The target was an HPt (histidine-containing phosphotransfer) domain-containing protein from an unclassified Mucilaginibacter, or possibly one domain of it: MNANKPYDLTTIYAISDNNPEFLEKLLLVFTDAVSADIISLKAAANDNNWPEVGQLAHKIKPSLSHFGITSLTDVIRGLEHNSGTDSAYLKAMVNQLDNVMGNVLMGLKEEFPAVFK

The starting binder was this antibody Fv: VH: DVQLQESGPSLVKPSQTLSLTCSVTGDSITSNSWSWIRKFPGNRLEYMGFVDDDGDTYYNPSLKSRISITRDTSKNQYYLDLNSVTTEDTATYYCANDLIFYWGQGTLVTVSA VL: DIVLTQSPATLSVTPGNSVSLSCRASQSVRANLHWYQQKSHESPRLLIKYVDFPMSGIPSRFSGSGSGTDFTLSINSVETEDFGMYFCQQSEDDPYTFGGGTKLEIK

Predicted complex (target, then binder):
Amino acid sequence: MNANKPYDLTTIYAISDNNPEFLEKLLLVFTDAVSADIISLKAAANDNNWPEVGQLAHKIKPSLSHFGITSLTDVIRGLEHNSGTDSAYLKAMVNQLDNVMGNVLMGLKEEFPAVFK
Amino acid sequence: DVQLQESGPSLVKPSQTLSLTCSVTGDSITSNSWSWIRKFPGNRLEYMGFVDDDGDTYYNPSLKSRISITRDTSKNQYYLDLNSVTTEDTATYYCANDLIFYWGQGTLVTVSA
Amino acid sequence: DIVLTQSPATLSVTPGNSVSLSCRASQSVRANLHWYQQKSHESPRLLIKYVDFPMSGIPSRFSGSGSGTDFTLSINSVETEDFGMYFCQQSEDDPYTFGGGTKLEIK
């Protein structure tokens, strides 16, 4: 299995100032909020509500940056600024977002099992 | 350590463009998102907008037709332009990082004839 | 826009007494609520992030609580250095917004 992580916590460690309790707080806040927002984003995409998808993508984007999820940079930008883009292409981008975030959550649970029991 | 420092004119005439610079040290402008915030007389704070790590911008809708936030990655600086100012734009202007953990010292800009 | 309503607008207190400052949001901000202190002629200083987590170096007399729409900043045994303005700020939705502030002053 490749050791490459789908995230980079360098920024989160800097923000936490070597405080493990704050690191755990950030991990929980991030995963709870992003999971809920992705569920809402997928629902909006299923309804072809692309303005709402754009708003939710905008809302999620800072968390992706803070957690170093760089594989989604183009995906989240394209979902945010989706006017004029084919809906089948946008739905494929939503699937990619969902798949990568699933891998991120799995990796975080593996790395921090006491936080995500 | 990340430090932010605002610079620009302290006096601007009505109808002109208010232009400010934020110089960032201790971090690369491309590794984070960077914000502008202003504090009016009477202690009201307003979030104006940001530029993100890939150069995309967000502007408060109350300012959307007048505001521009840009950056120069070679100088590690980002900028605020606010067009068509009135005396109601008199405020202390702050630059800040995206989580608003770090603030610049602030610069008072007075809009007066 | 999410409106944050802080109360009271001014709070006069004798040093040594404890106080609570209120912040109420017009809709849920989940845990995305933060507290700042601003003393005269200084930039705002982040005190507490995500409702209840104090920044490094913040005295233990400061604490935060609440969830959803109702939030409280508590200062146990106020000291003279605590006087100034206190703002809450939400990062749940764009644009980010600040409360109108509570001025903490000596009685």

H: and L: mark heavy- and light-chain residues, numbered sequentially along each chain rather than by an antibody scheme. Unprefixed residues, such as histidine H58, belong to the target.

The site was largely helical. Light-chain CDR-L2 covered a hydrophobic patch formed by F22, L26 and V29, while CDR-H3 lay against I15 and H66, and two CDR-H2 rings met H58. Salt bridges joined L:R30 to D37, L:D52 to K25, L:E92 to K59, H:D52 to K61 and H:D56 to R77. All structures and binding effects here are computed estimates, untested by experiment.

## Variant 1: L:D52P

L:D52P was predicted to impair binding severely. The aspartate had formed a salt bridge with K25, and the variant could not be placed reliably on the target. Proline removes the charge and constrains the backbone, so it may have distorted CDR-L2 as a whole.

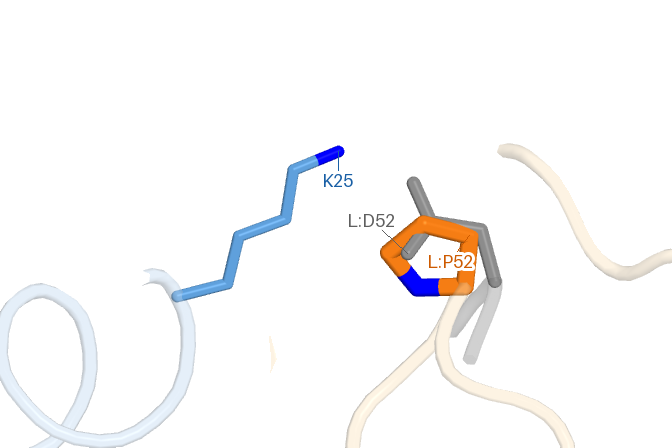
L:D52P beside K25, with the old side chain gray, the new one orange and target residues blue. In every panel, a dashed line is a polar contact in that particular model; the text follows the consensus of the predictions, so the two can differ.

## Variant 2: L:R30Y/L:Y50V

Computed binding fell sharply with L:R30Y/L:Y50V. The arginine had paired with D37 and touched A33, while the tyrosine had covered F22, L26 and V29. No dependable binding mode emerged. Losing either the charge pair or the broad ring, whose reach valine cannot match, could have been responsible.

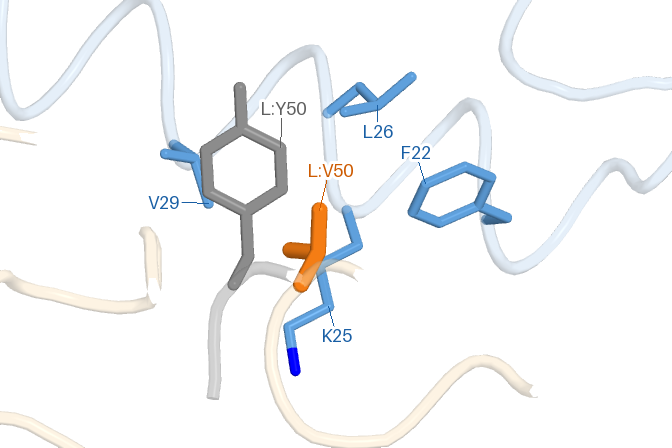
L:Y50V with F22, K25, L26 and V29.

## Variant 3: H:D56V

H:D56V brought a large predicted loss. This CDR-H2 aspartate had paired with R77, although it also sat near the like-charged E80. With valine, the binder's placement became uncertain, suggesting that the attraction to R77 was worth more than any relief from repulsion.

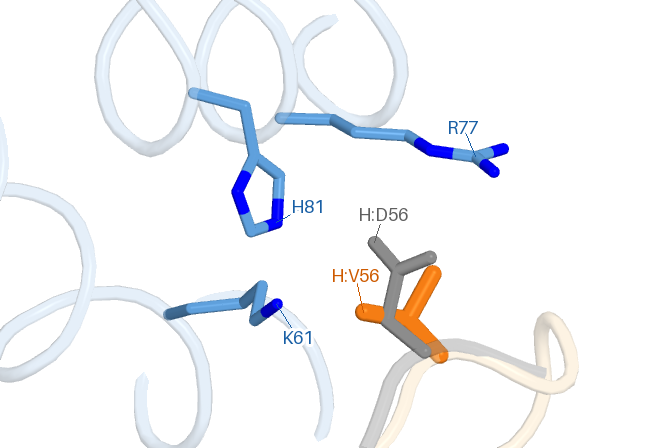
H:D56V overlaid on the earlier pose, near K61, R77 and H81.

## Variant 4: L:Y50K

Predicted binding was greatly reduced by L:Y50K. The tyrosine's fit against F22, L26 and V29 gave way to an unreliable model of the complex. Lysine probably suited the spot poorly, offering a flexible, charged chain to a hydrophobic patch next to the positive K25.

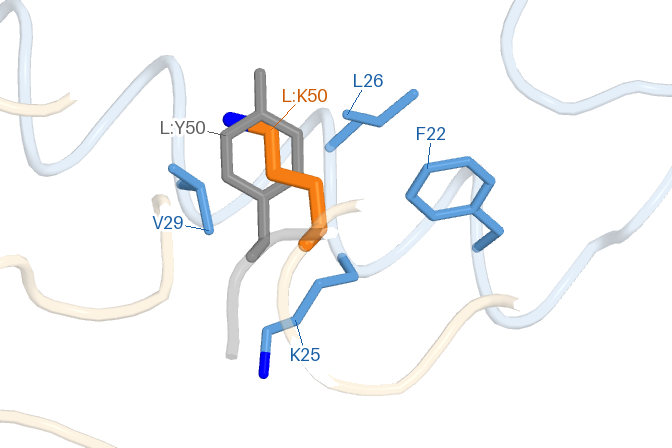
L:Y50K among F22, K25, L26 and V29.

## Variant 5: H:L99F/L:F53L

H:L99F/L:F53L was predicted to diminish binding. H:L99 had rested against I15 and H66, and L:F53 against E21 and F22. The variant's orientation was uncertain, so crowding in CDR-H3 could not be distinguished from lost aromatic packing in CDR-L2. The starting Fv remained the working design.

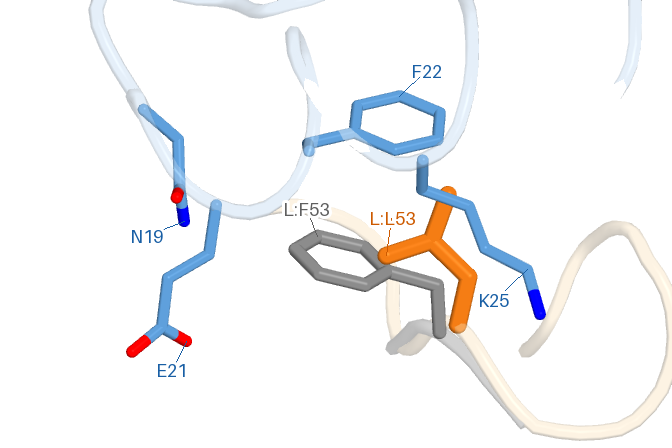
L:F53L overlaid on the earlier pose, with N19, E21, F22 and K25.

## Variant 6: L:N32Y

L:N32Y was predicted to improve binding and entered the working design. The CDR-L1 asparagine had only grazed V29, whereas tyrosine lay against A33. A ring plausibly fills the space above a small helical alanine.

Nearby, L:Y50 exchanged V29 for F30, L:F53 reached L26, and L:K49 hydrogen-bonded to the I15 backbone. The salt bridge from L:D52 to K25 disappeared, so that pair was apparently dispensable here.

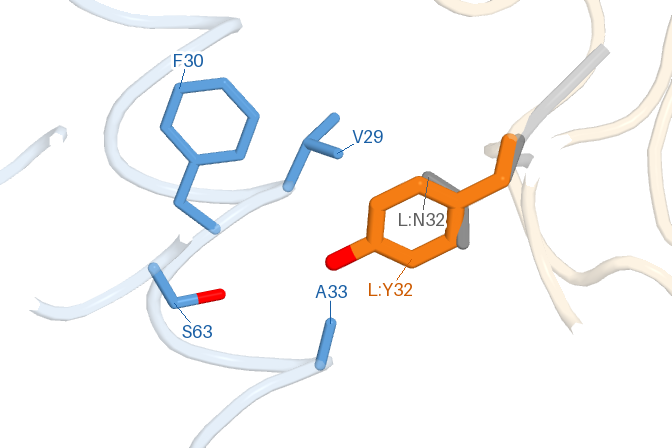
L:N32Y with V29, F30, A33 and S63.

## Variant 7: H:S31R/L:D94Y

Computed binding went up with H:S31R/L:D94Y, and both mutations were kept. L:D94 had by then only brushed H58, but tyrosine packed against it. Neither serine nor arginine at H:31 made a steady contact. The new ring is thus the more visible explanation, although it was never tried alone. Elsewhere, H:F101 and L:Y50 gained contact with F22 and L:Y32 with V29, while the recent L:K49 and L:F53 contacts lapsed.

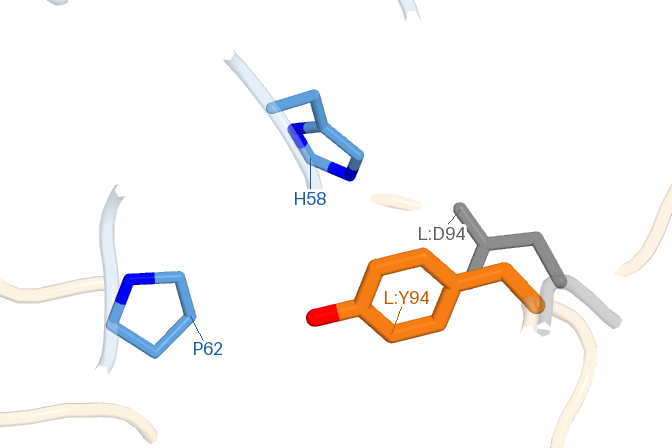
L:D94Y beside H58 and P62.

## Variant 8: H:D54G/L:E92K

H:D54G/L:E92K was predicted to diminish binding greatly. Both acids had made salt bridges, H:D54 with R77 and L:E92 with K59, and no trustworthy complex emerged without them. Lysine may also have repelled K59, but the two mutations' effects could not be separated.

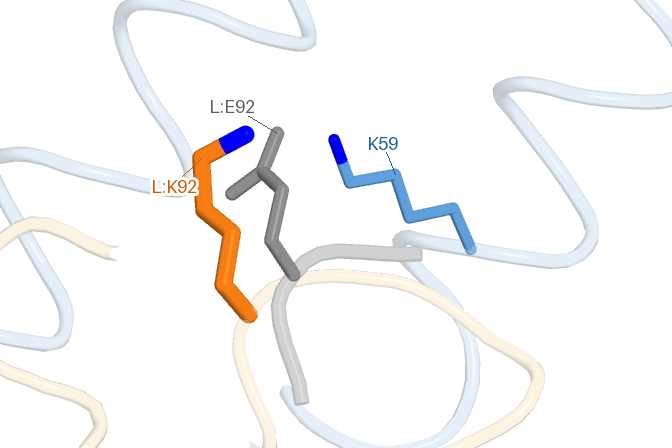
L:E92K beside K59.

## Variant 9: L:E92D

Predicted binding was essentially unchanged by L:E92D, and the working design kept glutamate. Aspartate, one carbon shorter, reduced the K59 salt bridge to a glancing contact. This suggested that a negative charge nearby could suffice without a close pairing.

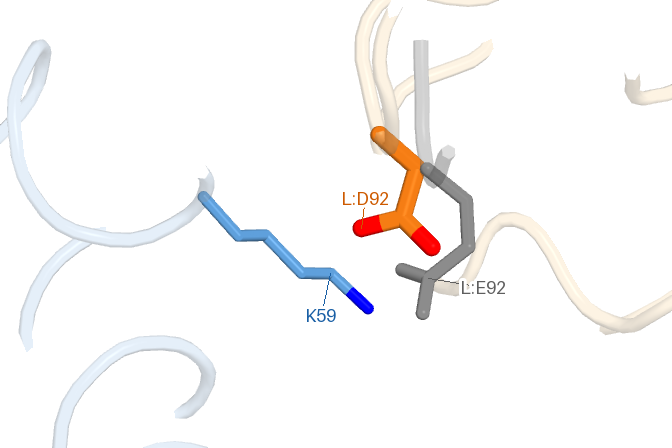
L:E92D beside K59.

## Variant 10: H:D56N/L:F53Y

A large predicted loss followed H:D56N/L:F53Y. At H:56, a faint contact with K61 became a faint one with R77, against which H:D54 now packed. The ring at L:53 kept F22 but left E21 and K25, hydrogen-bonding to N19 instead. Removing a charge near basic residues or drawing the ring away could each have outweighed that new bond.

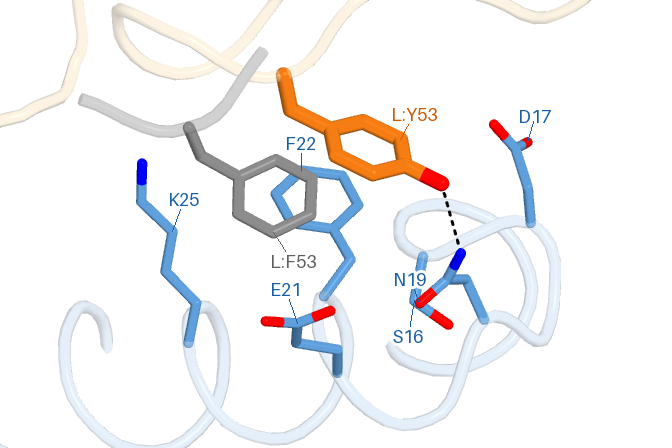
L:F53Y with N19, E21, F22 and K25.

## Variant 11: H:F101W/L:Y50R

With H:F101W/L:Y50R, computed binding dropped steeply. H:F101 had touched I15 and F22, while L:Y50 had covered the hydrophobic patch and made a backbone hydrogen bond with K25. The new contacts could not be assigned reliably. Arginine may have repeated lysine's mismatch at L:50, though the bulkier tryptophan could also have contributed.

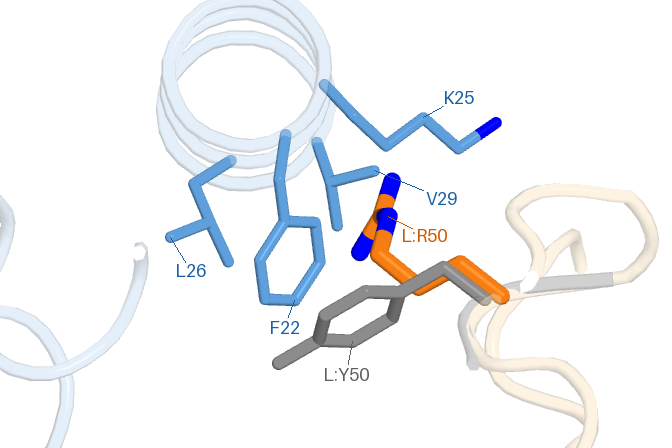
L:Y50R overlaid on the earlier pose, with F22, K25, L26 and V29.

## Variant 12: L:A31G/L:Y50F

L:A31G/L:Y50F was predicted to impair binding. Phenylalanine kept the tyrosine's packing and added F30, but the backbone hydrogen bond with K25 was gone. Glycine gave up a light touch on V29 and may have loosened CDR-L1. Either change could have mattered, despite a new salt bridge between H:D56 and K61.

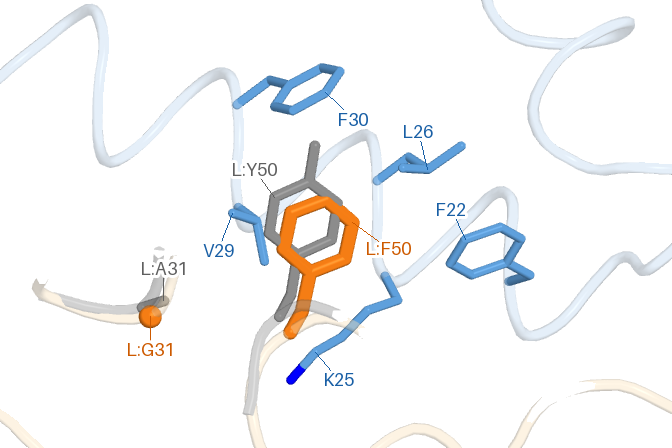
L:A31G/L:Y50F with F22, K25, L26, V29 and F30.

## Variant 13: H:D98Y/H:I100L

H:D98Y/H:I100L was predicted to boost binding, and both mutations were carried forward. Tyrosine kept the aspartate's packing against H66 without its hydrogen bond, while H:100 had no steady target contact before or after.

The binder also shifted. H:S33 now hydrogen-bonded to H66, H:F50 met P62 and H:D53 met S65. In exchange, H:D52 lost its K61 salt bridge, H:L99 left H66 and H:F101 left I15. The benefit may have come from this overall reseating.

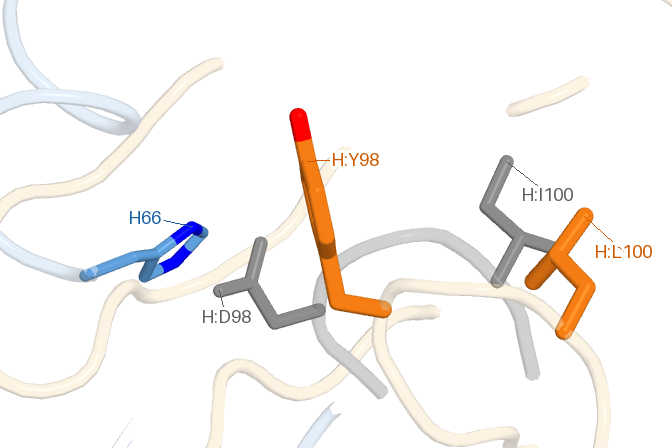
H:D98Y/H:I100L with H66.

## Variant 14: H:R31G/H:D52E

Computed binding went down with H:R31G/H:D52E. Both original residues had touched the target only lightly. Glycine made a backbone hydrogen bond with T11, and the longer glutamate paired with K61, lay against P62 and hydrogen-bonded to S65. H:D54 and H:Y58 gained interactions too, although H:D53 lost its hold on S65. These mostly favorable-looking contacts did not explain the result.

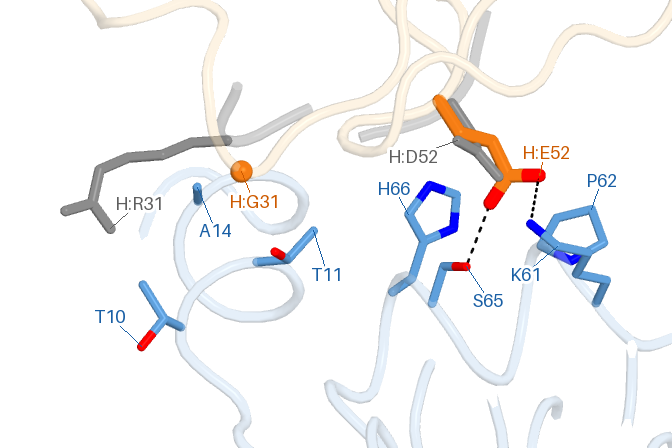
H:R31G/H:D52E with T10, T11, A14, K61, P62, S65 and H66.

## Variant 15: H:D27S/H:L99V

H:D27S/H:L99V gave a predicted gain and became the working design. Serine dropped the aspartate's marginal contact with A14, and valine only skimmed I15 and F22, where leucine had packed. No new contact accounted for the improvement, and neither mutation could be credited individually.

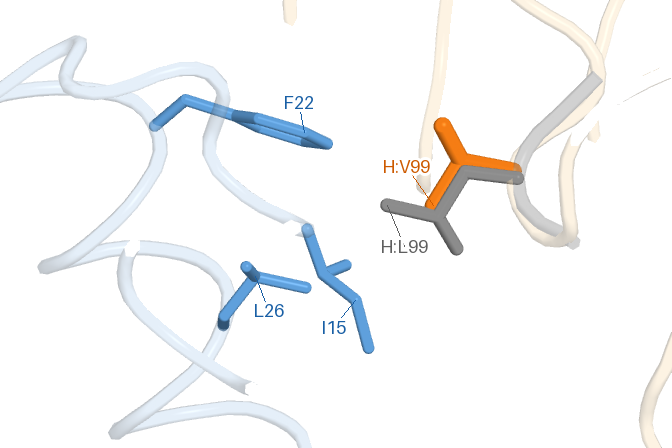
H:L99V with I15, F22 and L26.

## Variant 16: H:S33G/H:Y102L

Predicted binding was sharply reduced by H:S33G/H:Y102L. Serine had hydrogen-bonded to H66, and tyrosine had both hydrogen-bonded to and rested against the target's loop residue D17. Neither replacement held a steady contact. Other contacts formed, but H:F50 left P62 and H:D53 left T11, suggesting that one or both polar groups had helped position the heavy chain.

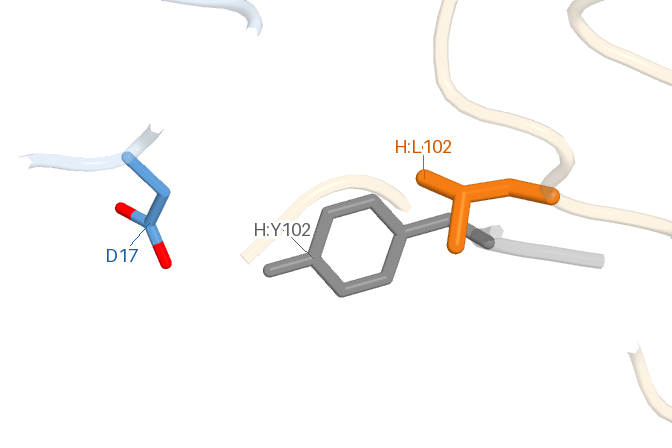
H:Y102L near D17.

## Variant 17: H:Y102R

H:Y102R produced a predicted loss. Arginine replaced the tyrosine's hydrogen bond and packing at D17 with a salt bridge, while H:N32 reached I15 and H:F101 reached D17. Charged groups must shed water to pair, so a ring offering both surface contact and a hydroxyl may have been the better partner.

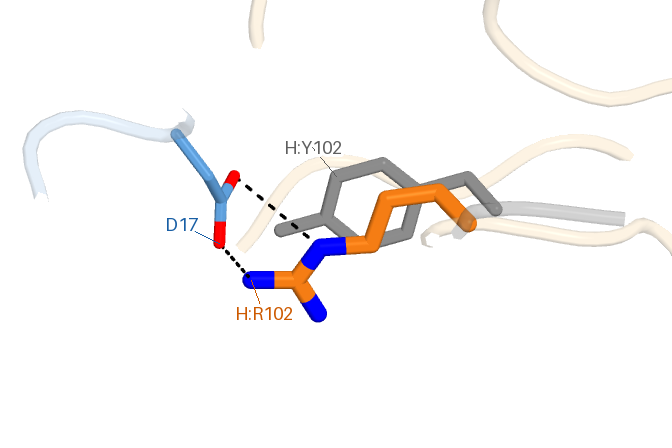
H:Y102R near D17.

## Variant 18: H:Y98N/L:Y32F

H:Y98N/L:Y32F was predicted to diminish binding. Asparagine lost the tyrosine's contact with H66, and H:D53 no longer packed against T11. Phenylalanine at L:32 retained V29 and A33. The contacts pointed toward H:98, but a role for the missing L:32 hydroxyl could not be excluded.

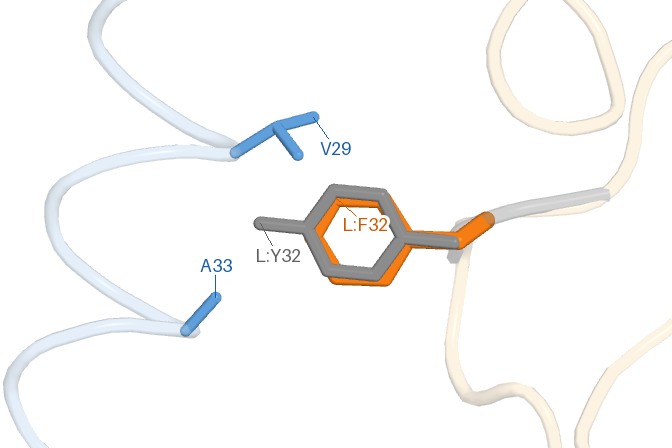
L:Y32F beside V29 and A33.

## The resulting design

Variant 15 was the best design overall, with predicted binding greatly improved over the start. It carried H:D27S/H:S31R/H:D98Y/H:L99V/H:I100L and L:N32Y/L:D94Y.

Its sequence was: VH: DVQLQESGPSLVKPSQTLSLTCSVTGSSITRNSWSWIRKFPGNRLEYMGFVDDDGDTYYNPSLKSRISITRDTSKNQYYLDLNSVTTEDTATYYCANYVLFYWGQGTLVTVSA VL: DIVLTQSPATLSVTPGNSVSLSCRASQSVRAYLHWYQQKSHESPRLLIKYVDFPMSGIPSRFSGSGSGTDFTLSINSVETEDFGMYFCQQSEDYPYTFGGGTKLEIK

Its interface was modeled with confidence. H:R31 rested against T10, whereas L:Y94 was no longer among the main contacts.

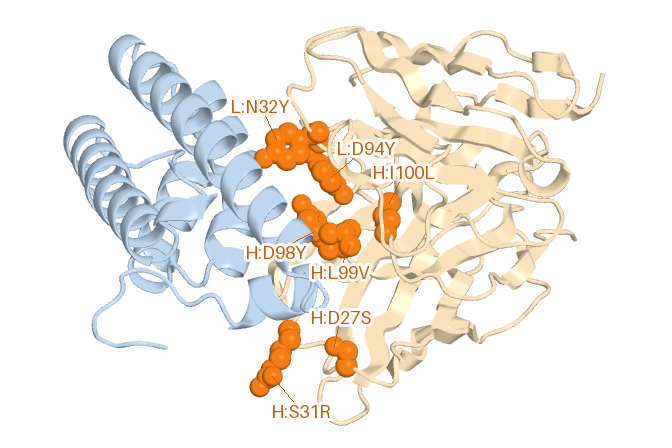
The final complex, with the target pale blue, the binder pale orange and side chains changed from the start as orange spheres.

## What this target wants

The predictions favored aromatic side chains along the helix running from F22 to A33: tyrosine at L:50 over the hydrophobic patch, phenylalanine at L:53 beside F22, and tyrosine at L:32 against V29 and A33. On the heavy chain, they favored tyrosines at H:98 against H66 and at H:102 against D17. The rings of H:F50 and H:Y58, never varied, covered P62 and H58.

Around those rings, the preferred design matched the target's charges, with acids at H:54 and H:56 facing R77 and K61, L:D52 facing K25, and L:R30 facing D37. Either acid served at L:92 near K59. Small polar residues supplied hydrogen bonds, from H:S33 to H66 and from H:D53 to T11 and S65.

Single mutations argued against proline at L:52, lysine at L:50, valine at H:56 and arginine at H:102. Paired mutations cautioned, less specifically, against removing interface rings or neutralizing or reversing the acids. Extra contacts alone were no assurance of better predicted binding.